# Minibinder design against a Thermoanaerobacter thermohydrosulfuricus protein

The target was the nucleotide modification associated domain-containing protein from Thermoanaerobacter thermohydrosulfuricus.

Target sequence: MNEMQISKQEEFGKTRIVEITDKHLYEEIVKELYDIYKRKNHDYGDSFSIVYKKFGLQSAVIRLWDKLLRLETLLNAEAQVDESIEDTLKDIANYAILTLMELKKSNKSYLQL

Starting binder sequence: MSREEFDREVEEVIREVRESMESIRREYPPSRAQLAIRPLNIIESFLKEVKKDGDQEAFRMLRDLFKDLVDNFMN

Predicted structure:
């Protein structure tokens, strides 16, 4: 939480709104991303990794491209778009994380052989 | 499934990818159409590779990716 933001609210009002810090927001989102990752991997059996192992980074780009097309389509929709935008952004983030995981496995830096 | 059945199914999806690209070229302005055509061309090349080596699991995942991409572009 930004301490200056809390101080300003206390100075100006009889009612305070509890503010969530940038750190807290980041941590909450990461937790949500991990929960999504656990569910999708359990249900689909590492489908991203199977295609990545065969076709490499280009396949990851295509999956991210698919999600960006979804995001653009949602921006042109009329109502109730915010939840769908958040879900799409979380998918994009997780596919980026999955790609980083594949890059690290290929580099063997974290396995040290 | 037999290898011959697999080959036929992959070729059917390749035809669907090509038909989708042709339909998109006709229906959308060139700059918007290119957003879908570029990744669809790559998916087609991946499908040719899975046909060549008989990878049925990768084929199913590429088929699903193709359908997702067209759906997300159009809807």
């Amino acid at each position: 939480m930004n301490e200056m933001q809390i101080s300003k609210q206390e100075e100006f009002g009889k009612t305070r709104i509890v503010e969530i810090t940038d750190k807290h927001l980041y941590e909450e989102i990461v937790k949500e991303l991990y929960d999504i990752y656990k569910r999708k991997n359990h249900d689909y059996g590492d489908s991203f990794s199977i295609v990545y192992k065969k076709f490499g980074l280009q396949s990851a780009v295509i999956r991210l491209w698919d999600k960006l097309l979804r995001l653009e389509t949602l921006l042109n929709a009329e109502a109730q778009v915010d939840e769908s935008i958040e879900d799409t952004l979380k998918d994009i983030a997780n596919y980026a994380i999955l790609t980083l995981m594949e890059l690290k496995k290929s580099n063997k830096s974290y396995l040290q052989l | 499934m037999s290898r011959e059945e697999f080959d036929r199914e992959v070729e059917e999806v390749i035809r669907e990818v090509r038909e989708s690209m042709e339909s998109i070229r006709r229906e959308y302005p060139p700059s918007r159409a290119q957003l879908a055509i570029r990744p669809l061309n790559i998916i087609e090349s991946f499908l040719k590779e899975v046909k060549k080596d008989g990878d049925q699991e990768a084929f199913r995942m590429l088929r699903d990716l193709f359908k997702d991409l067209v759906d997300n572009f159009m809807n």

All structures and outcomes here came from computed predictions of the interface, not from measurements.

1. R38K, L69M and F73Y made the modelled interaction weaker than that of the starting design, which remained the running best. Binder Lys38 still lay against target Trp65, and binder Tyr73 against target Leu69, but binder Met69 lost the backbone hydrogen bond to target Asp66 and the contact with target Leu69. Salt bridges to target Glu72 and Arg63 also disappeared, so the cost may have been spread across the interface.

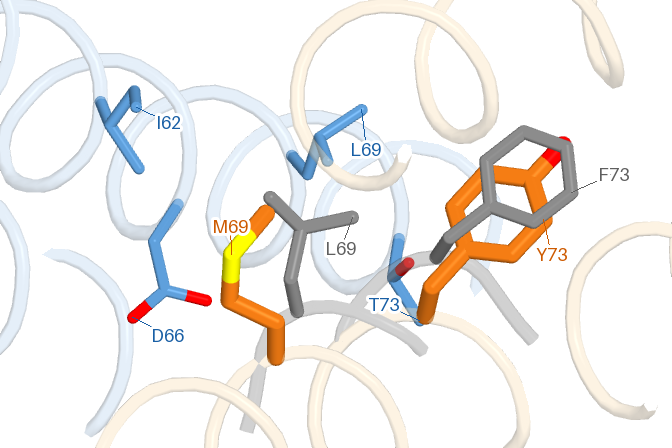
L69M and F73Y near target Ile62, Asp66, Leu69 and Thr73, with old side chains gray, new ones orange and target residues blue. These views use one predicted model apiece and draw its polar contacts as dashes; the description keeps to bonds found in a majority of the models.

2. With I42L, D53W and D68K, the modelled interaction became far weaker. Binder Ile42 had rested on target Gln58 and Ile62, while binder Asp53 and Asp68 had paired with target Lys54 and Arg63. The mutant could not be placed reliably on the target. Removing two acidic partners of basic residues was a plausible cause, though there were no dependable new contacts to confirm it.

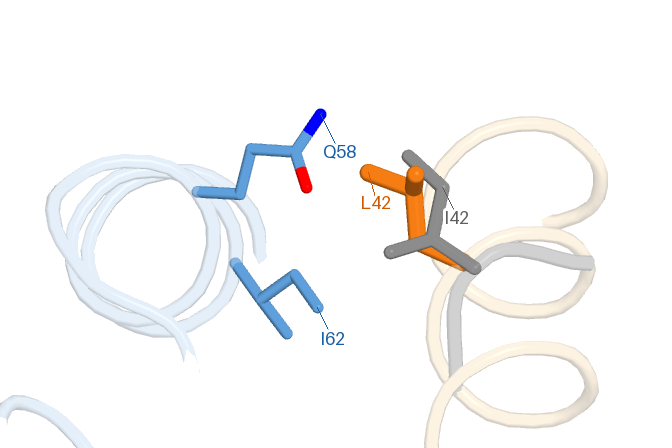
I42L beside target Gln58 and Ile62.

3. L65M and L69V strengthened the modelled interaction, and this mutant became the running best. Binder Met65 kept leucine's contacts with target Ile62 and Arg63 and also reached target Val51, perhaps because its longer, flexible chain fitted that nonpolar patch better. Binder Val69 lay against target Asp66, giving up the backbone hydrogen bond and the contact with target Leu69. Neither replacement was tested alone.

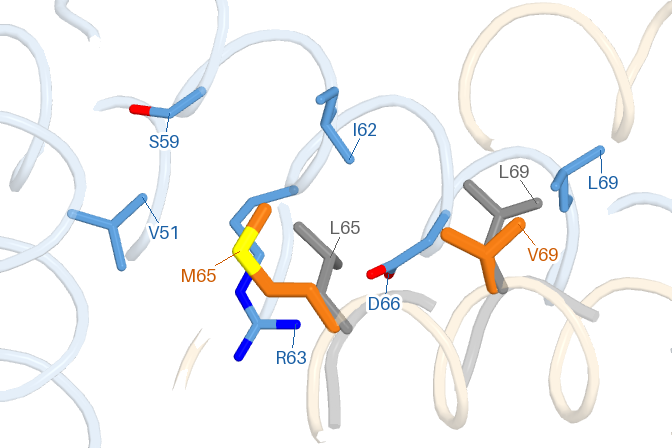
L65M and L69V among target Val51, Ile62, Arg63, Asp66 and Leu69.

4. F46Y, V69M and F73A left the modelled interaction about the same and were not kept. Binder Tyr46 stayed on target Phe55 and Ser59 and hydrogen-bonded to target Gln58, but left target Ile62. Binder Met69 touched target Asp66 as valine had, while binder Ala73 lost the hold on target Leu69 and Thr73. The new hydrogen bond may have offset these losses, or they may have mattered little.

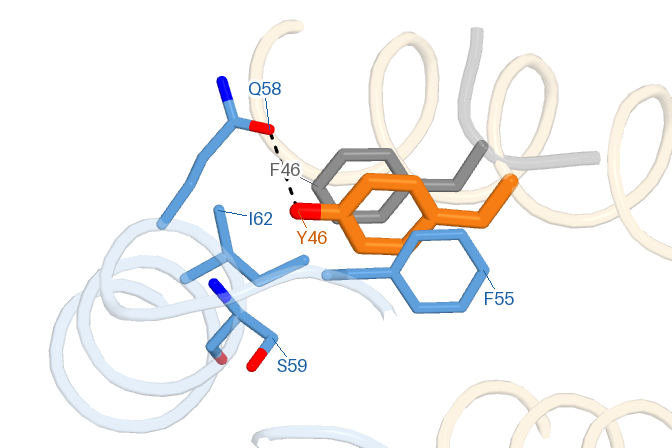
F46Y with target Phe55, Gln58, Ser59 and Ile62.

5. R32A, I43L and E49M greatly weakened the modelled interaction. Binder Arg32 had formed a salt bridge with target Glu72 and a hydrogen bond with target Thr73, neither of which alanine supplied. Binder Leu43 and Met49 retained the contacts with target Ile62 and Phe55. That made the missing arginine the likeliest cause, although binder Met65 also lost touch with target Val51.

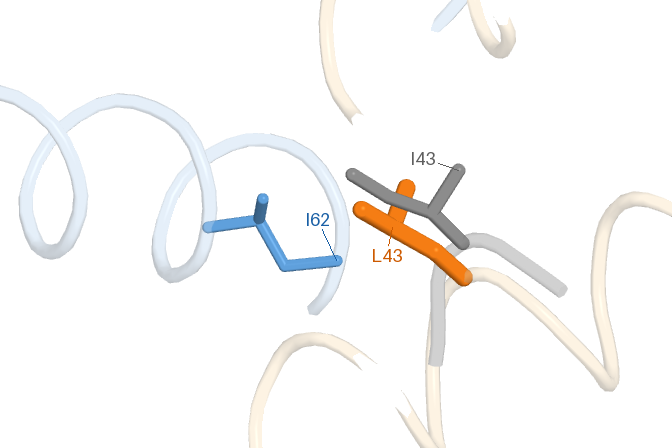
I43L next to target Ile62.

6. The mutant with R32S and A58K had a far weaker modelled interaction. No trustworthy bound arrangement emerged. Serine was presumably too short to replace binder Arg32 at target Glu72 and Thr73, and it lacked the charge. Binder Ala58 had sat against target Lys54, where a lysine could have brought both crowding and repulsion.

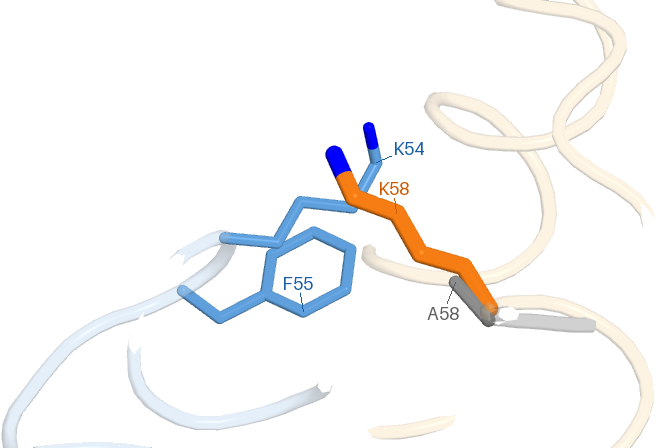
A58K laid onto the earlier design's pose, near target Lys54 and Phe55.

7. M61E and V69L gave a stronger modelled interaction, and both were carried forward. Binder Glu61 kept methionine's contacts with target Ser47 and Val51, reached target Ile50 and hydrogen-bonded to Ser47. Glutamate seemed suited to this mixed surface, offering a nonpolar stem and a polar tip. The restored binder Leu69 regained its backbone hydrogen bond to target Asp66 and its contact with target Leu69. Together they succeeded despite the loss of binder Asp68's salt bridge to target Arg63.

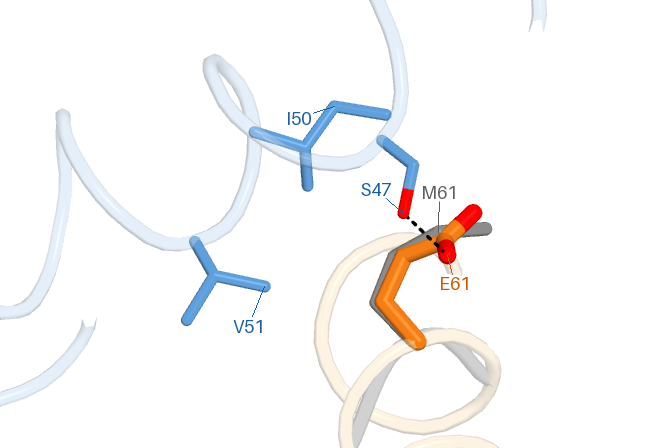
M61E alongside target Ser47, Ile50 and Val51.

8. After R32K, F46R and L69V, the modelled interaction was far weaker. Binder Lys32 kept the positive charge but held neither target Glu72 nor Thr73, suggesting that arginine's reach and forked tip mattered. Binder Arg46 hydrogen-bonded to target Gln58, but left target Ser59 and put a charged side chain against target Phe55. Binder Val69 again gave up the backbone hydrogen bond to target Asp66.

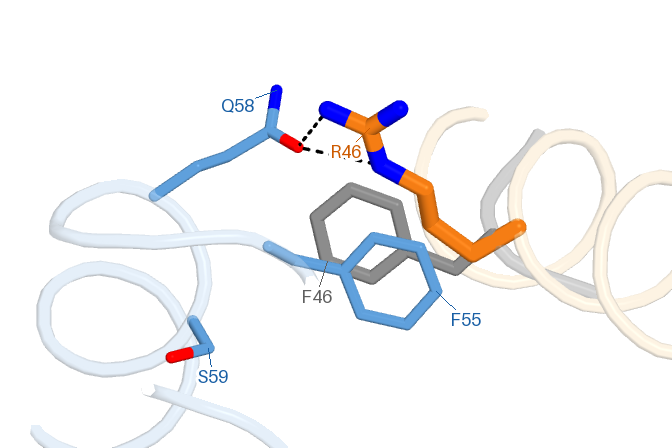
F46R facing target Phe55, Gln58 and Ser59.

9. I42R, F46L and D55R caused a large weakening of the modelled interaction. The binder's placement became too uncertain for new contacts to be read. Binder Ile42 and Phe46 had together covered target Phe55, Gln58, Ser59 and Ile62, and binder Asp55, in the loop, had paired with target Lys54. The mutant probably disturbed that packing while turning an attraction into a repulsion.

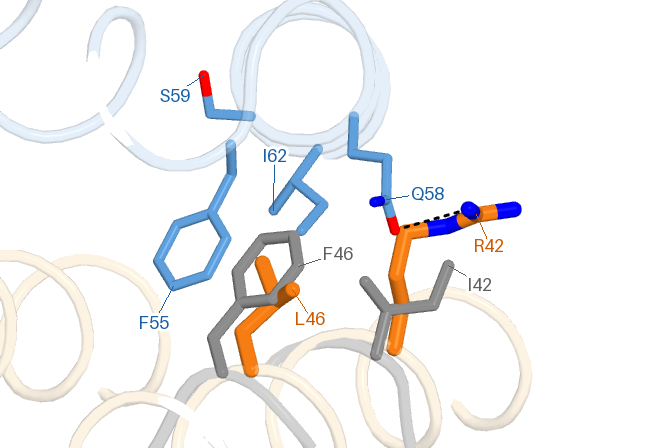
F46L and I42R with target Phe55, Gln58, Ser59 and Ile62.

10. P39R and A58V made the modelled interaction much weaker. Binder Arg39 added target Ile62 to proline's contact with target Trp65, and binder Val58 settled against target Ile50 and Lys54, which alanine had only grazed. However, target Trp65 lost its backbone hydrogen bond with binder Leu35 and its contact with binder Arg38. A bulky side chain replacing the compact proline may have upset the fit around the tryptophan.

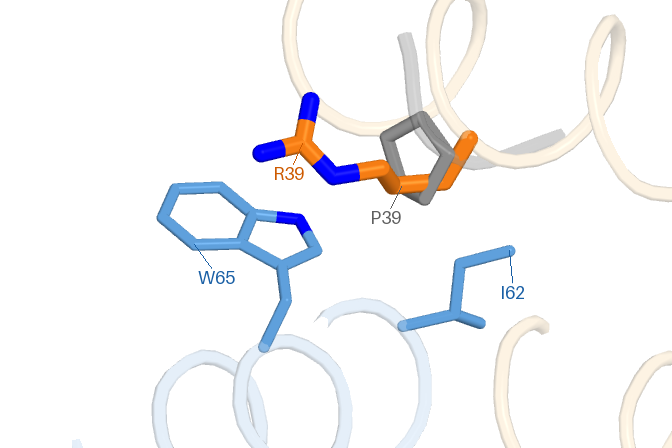
P39R beside target Ile62 and Trp65.

11. The modelled interaction also fell sharply with P39K, E49D and L62F. Binder Pro39 had touched target Trp65, and binder Glu49 and Leu62 had both touched target Phe55, but the mutant yielded no dependable complex. A second setback with a long, basic residue at binder position 39 suggested a preference for proline, though altered packing around target Phe55 could have contributed.

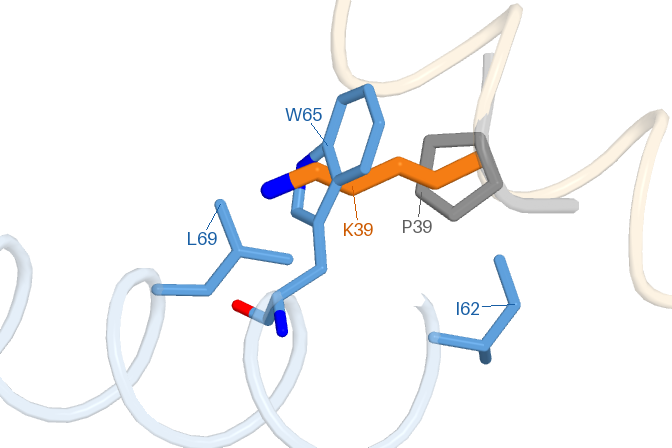
P39K laid onto the earlier design's pose, near target Ile62, Trp65 and Leu69.

12. R32E, E49D and L62M weakened the modelled interaction. Binder Asp49 and Met62 both stayed on target Phe55, and the methionine also reached target Val51. Binder Glu32 lost arginine's bonds to target Glu72 and Thr73, as might be expected when an acid replaces the partner of another acid. That loss appeared to outweigh the added packing.

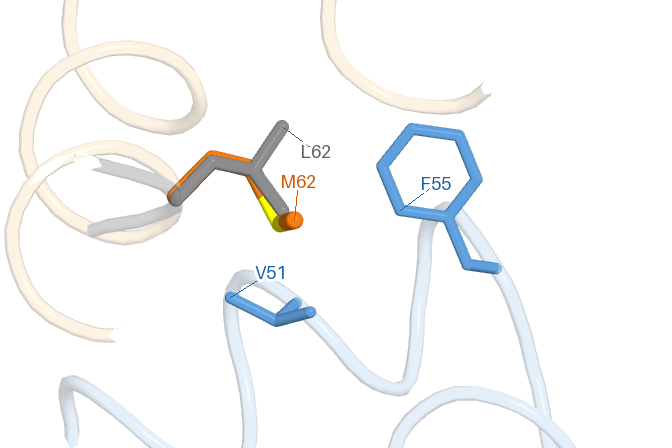
L62M near target Val51 and Phe55.

13. F46M, M65L and L69I produced no clear change in the modelled interaction, and the running best stood. Binder Met46 kept target Phe55 and Gln58 and exchanged target Ser59 for Ile62. Binder Leu65 exchanged target Val51 for Asp66, while binder Ile69 preserved the backbone hydrogen bond to that aspartate. In this combination, at least, binder position 46 did not seem to need an aromatic ring.

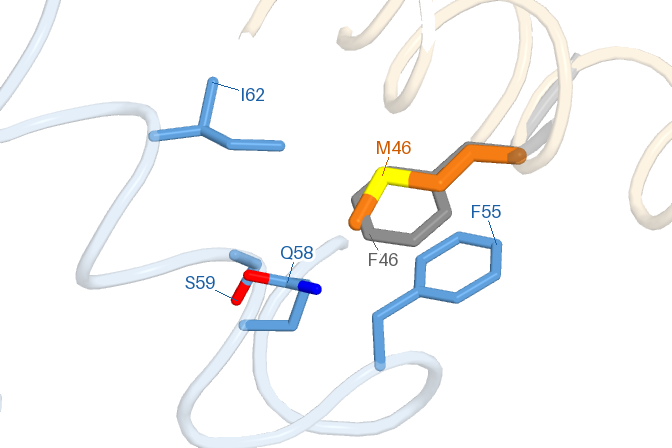
F46M among target Phe55, Gln58, Ser59 and Ile62.

14. L35E and F73G left the modelled interaction far weaker. Binder Glu35 only brushed target Trp65, without leucine's backbone hydrogen bond. Binder Gly73 lost the contacts with target Leu69 and Thr73, and binder Leu69 also came away from target Leu69. Uncovering that leucine may have hurt, as may glycine's tendency to loosen a helix or the new negative charge near target Glu72.

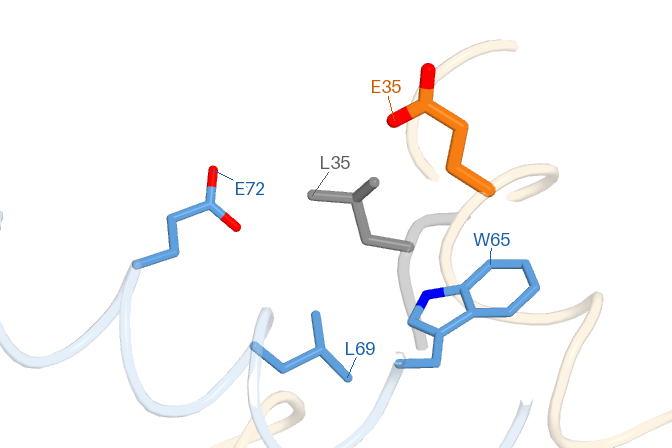
L35E with target Trp65, Leu69 and Glu72.

15. E61D with M65R resulted in a weaker modelled interaction. The shorter binder Asp61 gained a salt bridge to target Arg63 but lost target Ser47 and Ile50. Binder Arg65 gave up methionine's contacts with target Val51 and Ile62 and brought a positive charge close to target Arg63. The new ion pair apparently could not compensate for the lost contacts and likely repulsion.

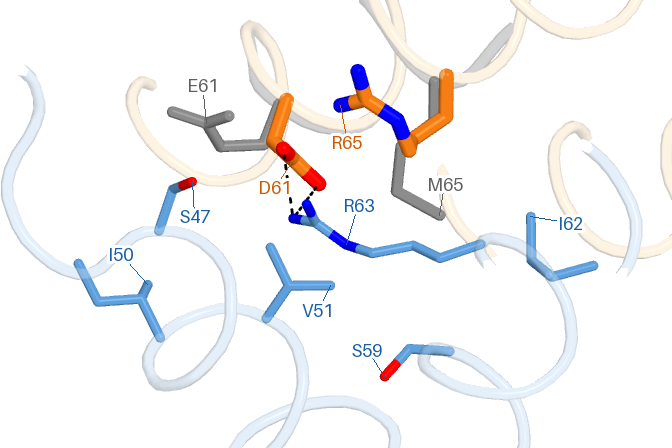
E61D and M65R near target Ser47, Ile50, Val51, Ile62 and Arg63.

16. With A58V, D64K and D68S, the modelled interaction grew stronger, and all three entered the running best. Binder Val58 nestled against target Ile50, Lys54 and Phe55, where alanine had made little contact. Binder Ser68 hydrogen-bonded to target Asp66, replacing an acid beside an acid, while binder position 64 had no lasting contact before or after. The credit could not be divided, but valine's presence here pointed to P39R as the likelier problem in mutant 10.

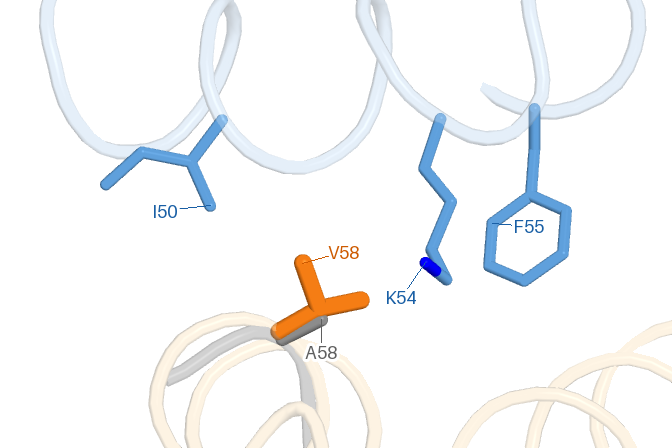
A58V beside target Ile50, Lys54 and Phe55.

17. F46Q and N72E made the modelled interaction weaker. Binder Gln46 stayed on target Phe55 and hydrogen-bonded to target Gln58, but lost the packing on target Ser59 and Ile62. Binder Glu72 gained a salt bridge with target Arg70, yet traded asparagine's hydrogen bond to target Asp66 for a close approach of like charges. Either exchange could have been responsible.

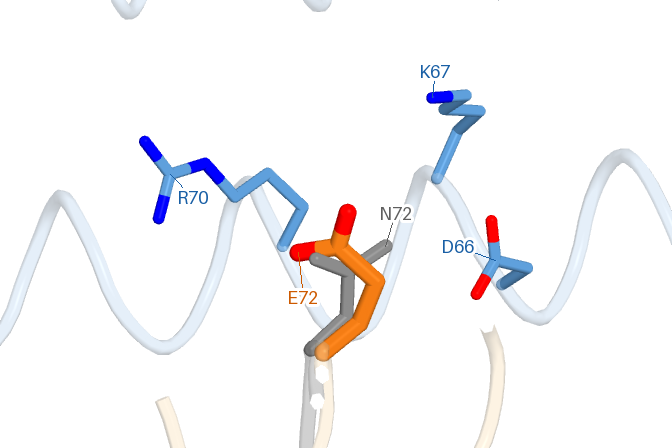
N72E with target Asp66, Lys67 and Arg70.

18. L35Q and E57D left the modelled interaction essentially unchanged and were not adopted. Binder Gln35 kept the backbone hydrogen bond to target Trp65 and added a hydrogen bond to target Glu72. Binder Asp57 no longer reached target Ile50, and binder Asp55 lost its salt bridge to target Lys54. Gains and losses may have roughly cancelled.

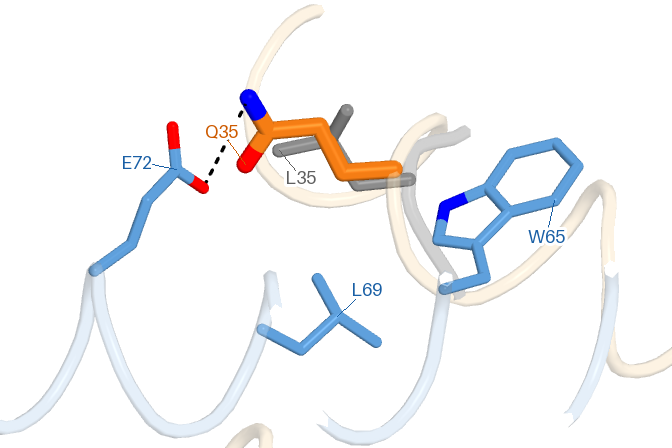
L35Q near target Trp65, Leu69 and Glu72.

Mutant 16 was the overall best, differing from the start by A58V, M61E, D64K, L65M and D68S. Its modelled interaction was far stronger than the starting design's, and its interface was predicted with confidence.

Final binder sequence: MSREEFDREVEEVIREVRESMESIRREYPPSRAQLAIRPLNIIESFLKEVKKDGDQEVFRELRKMFKSLVDNFMN

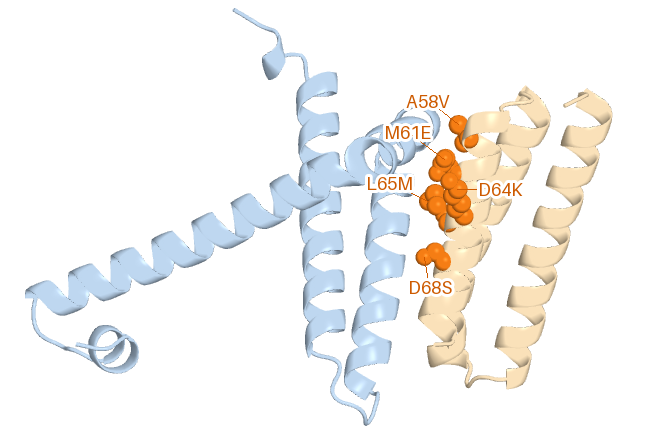
The whole final complex, with the target pale blue, the binder pale orange and the side chains that differ from the start as orange spheres.

The predictions favored a binder whose second and third helices covered the nonpolar surface of target Ile50, Val51, Phe55 and Ile62. Binder Ile42, Ile43, Phe46, Val58 and Met65 supplied much of that cover. Tyrosine and methionine at binder position 46 were tolerated in their combinations, whereas arginine, glutamine and leucine appeared only in mutants with weaker modelled interactions. Binder Leu35 and the compact Pro39 met target Trp65, and the nonpolar binder Leu69 and Phe73 covered target Leu69.

Around that surface, the predictions favored well-matched polar partners: binder Arg32 for target Glu72, binder Asp53 and Asp55 for target Lys54, binder Glu61 for target Ser47, and the neutral binder Ser68 and Asn72 for target Asp66. They disfavored mutants that replaced binder Arg32, put long basic residues at binder position 39, or set like charges beside target Lys54, Arg63 or Asp66. Because every mutant combined replacements, these preferences remained inferences, with the most repeated support for keeping binder Arg32.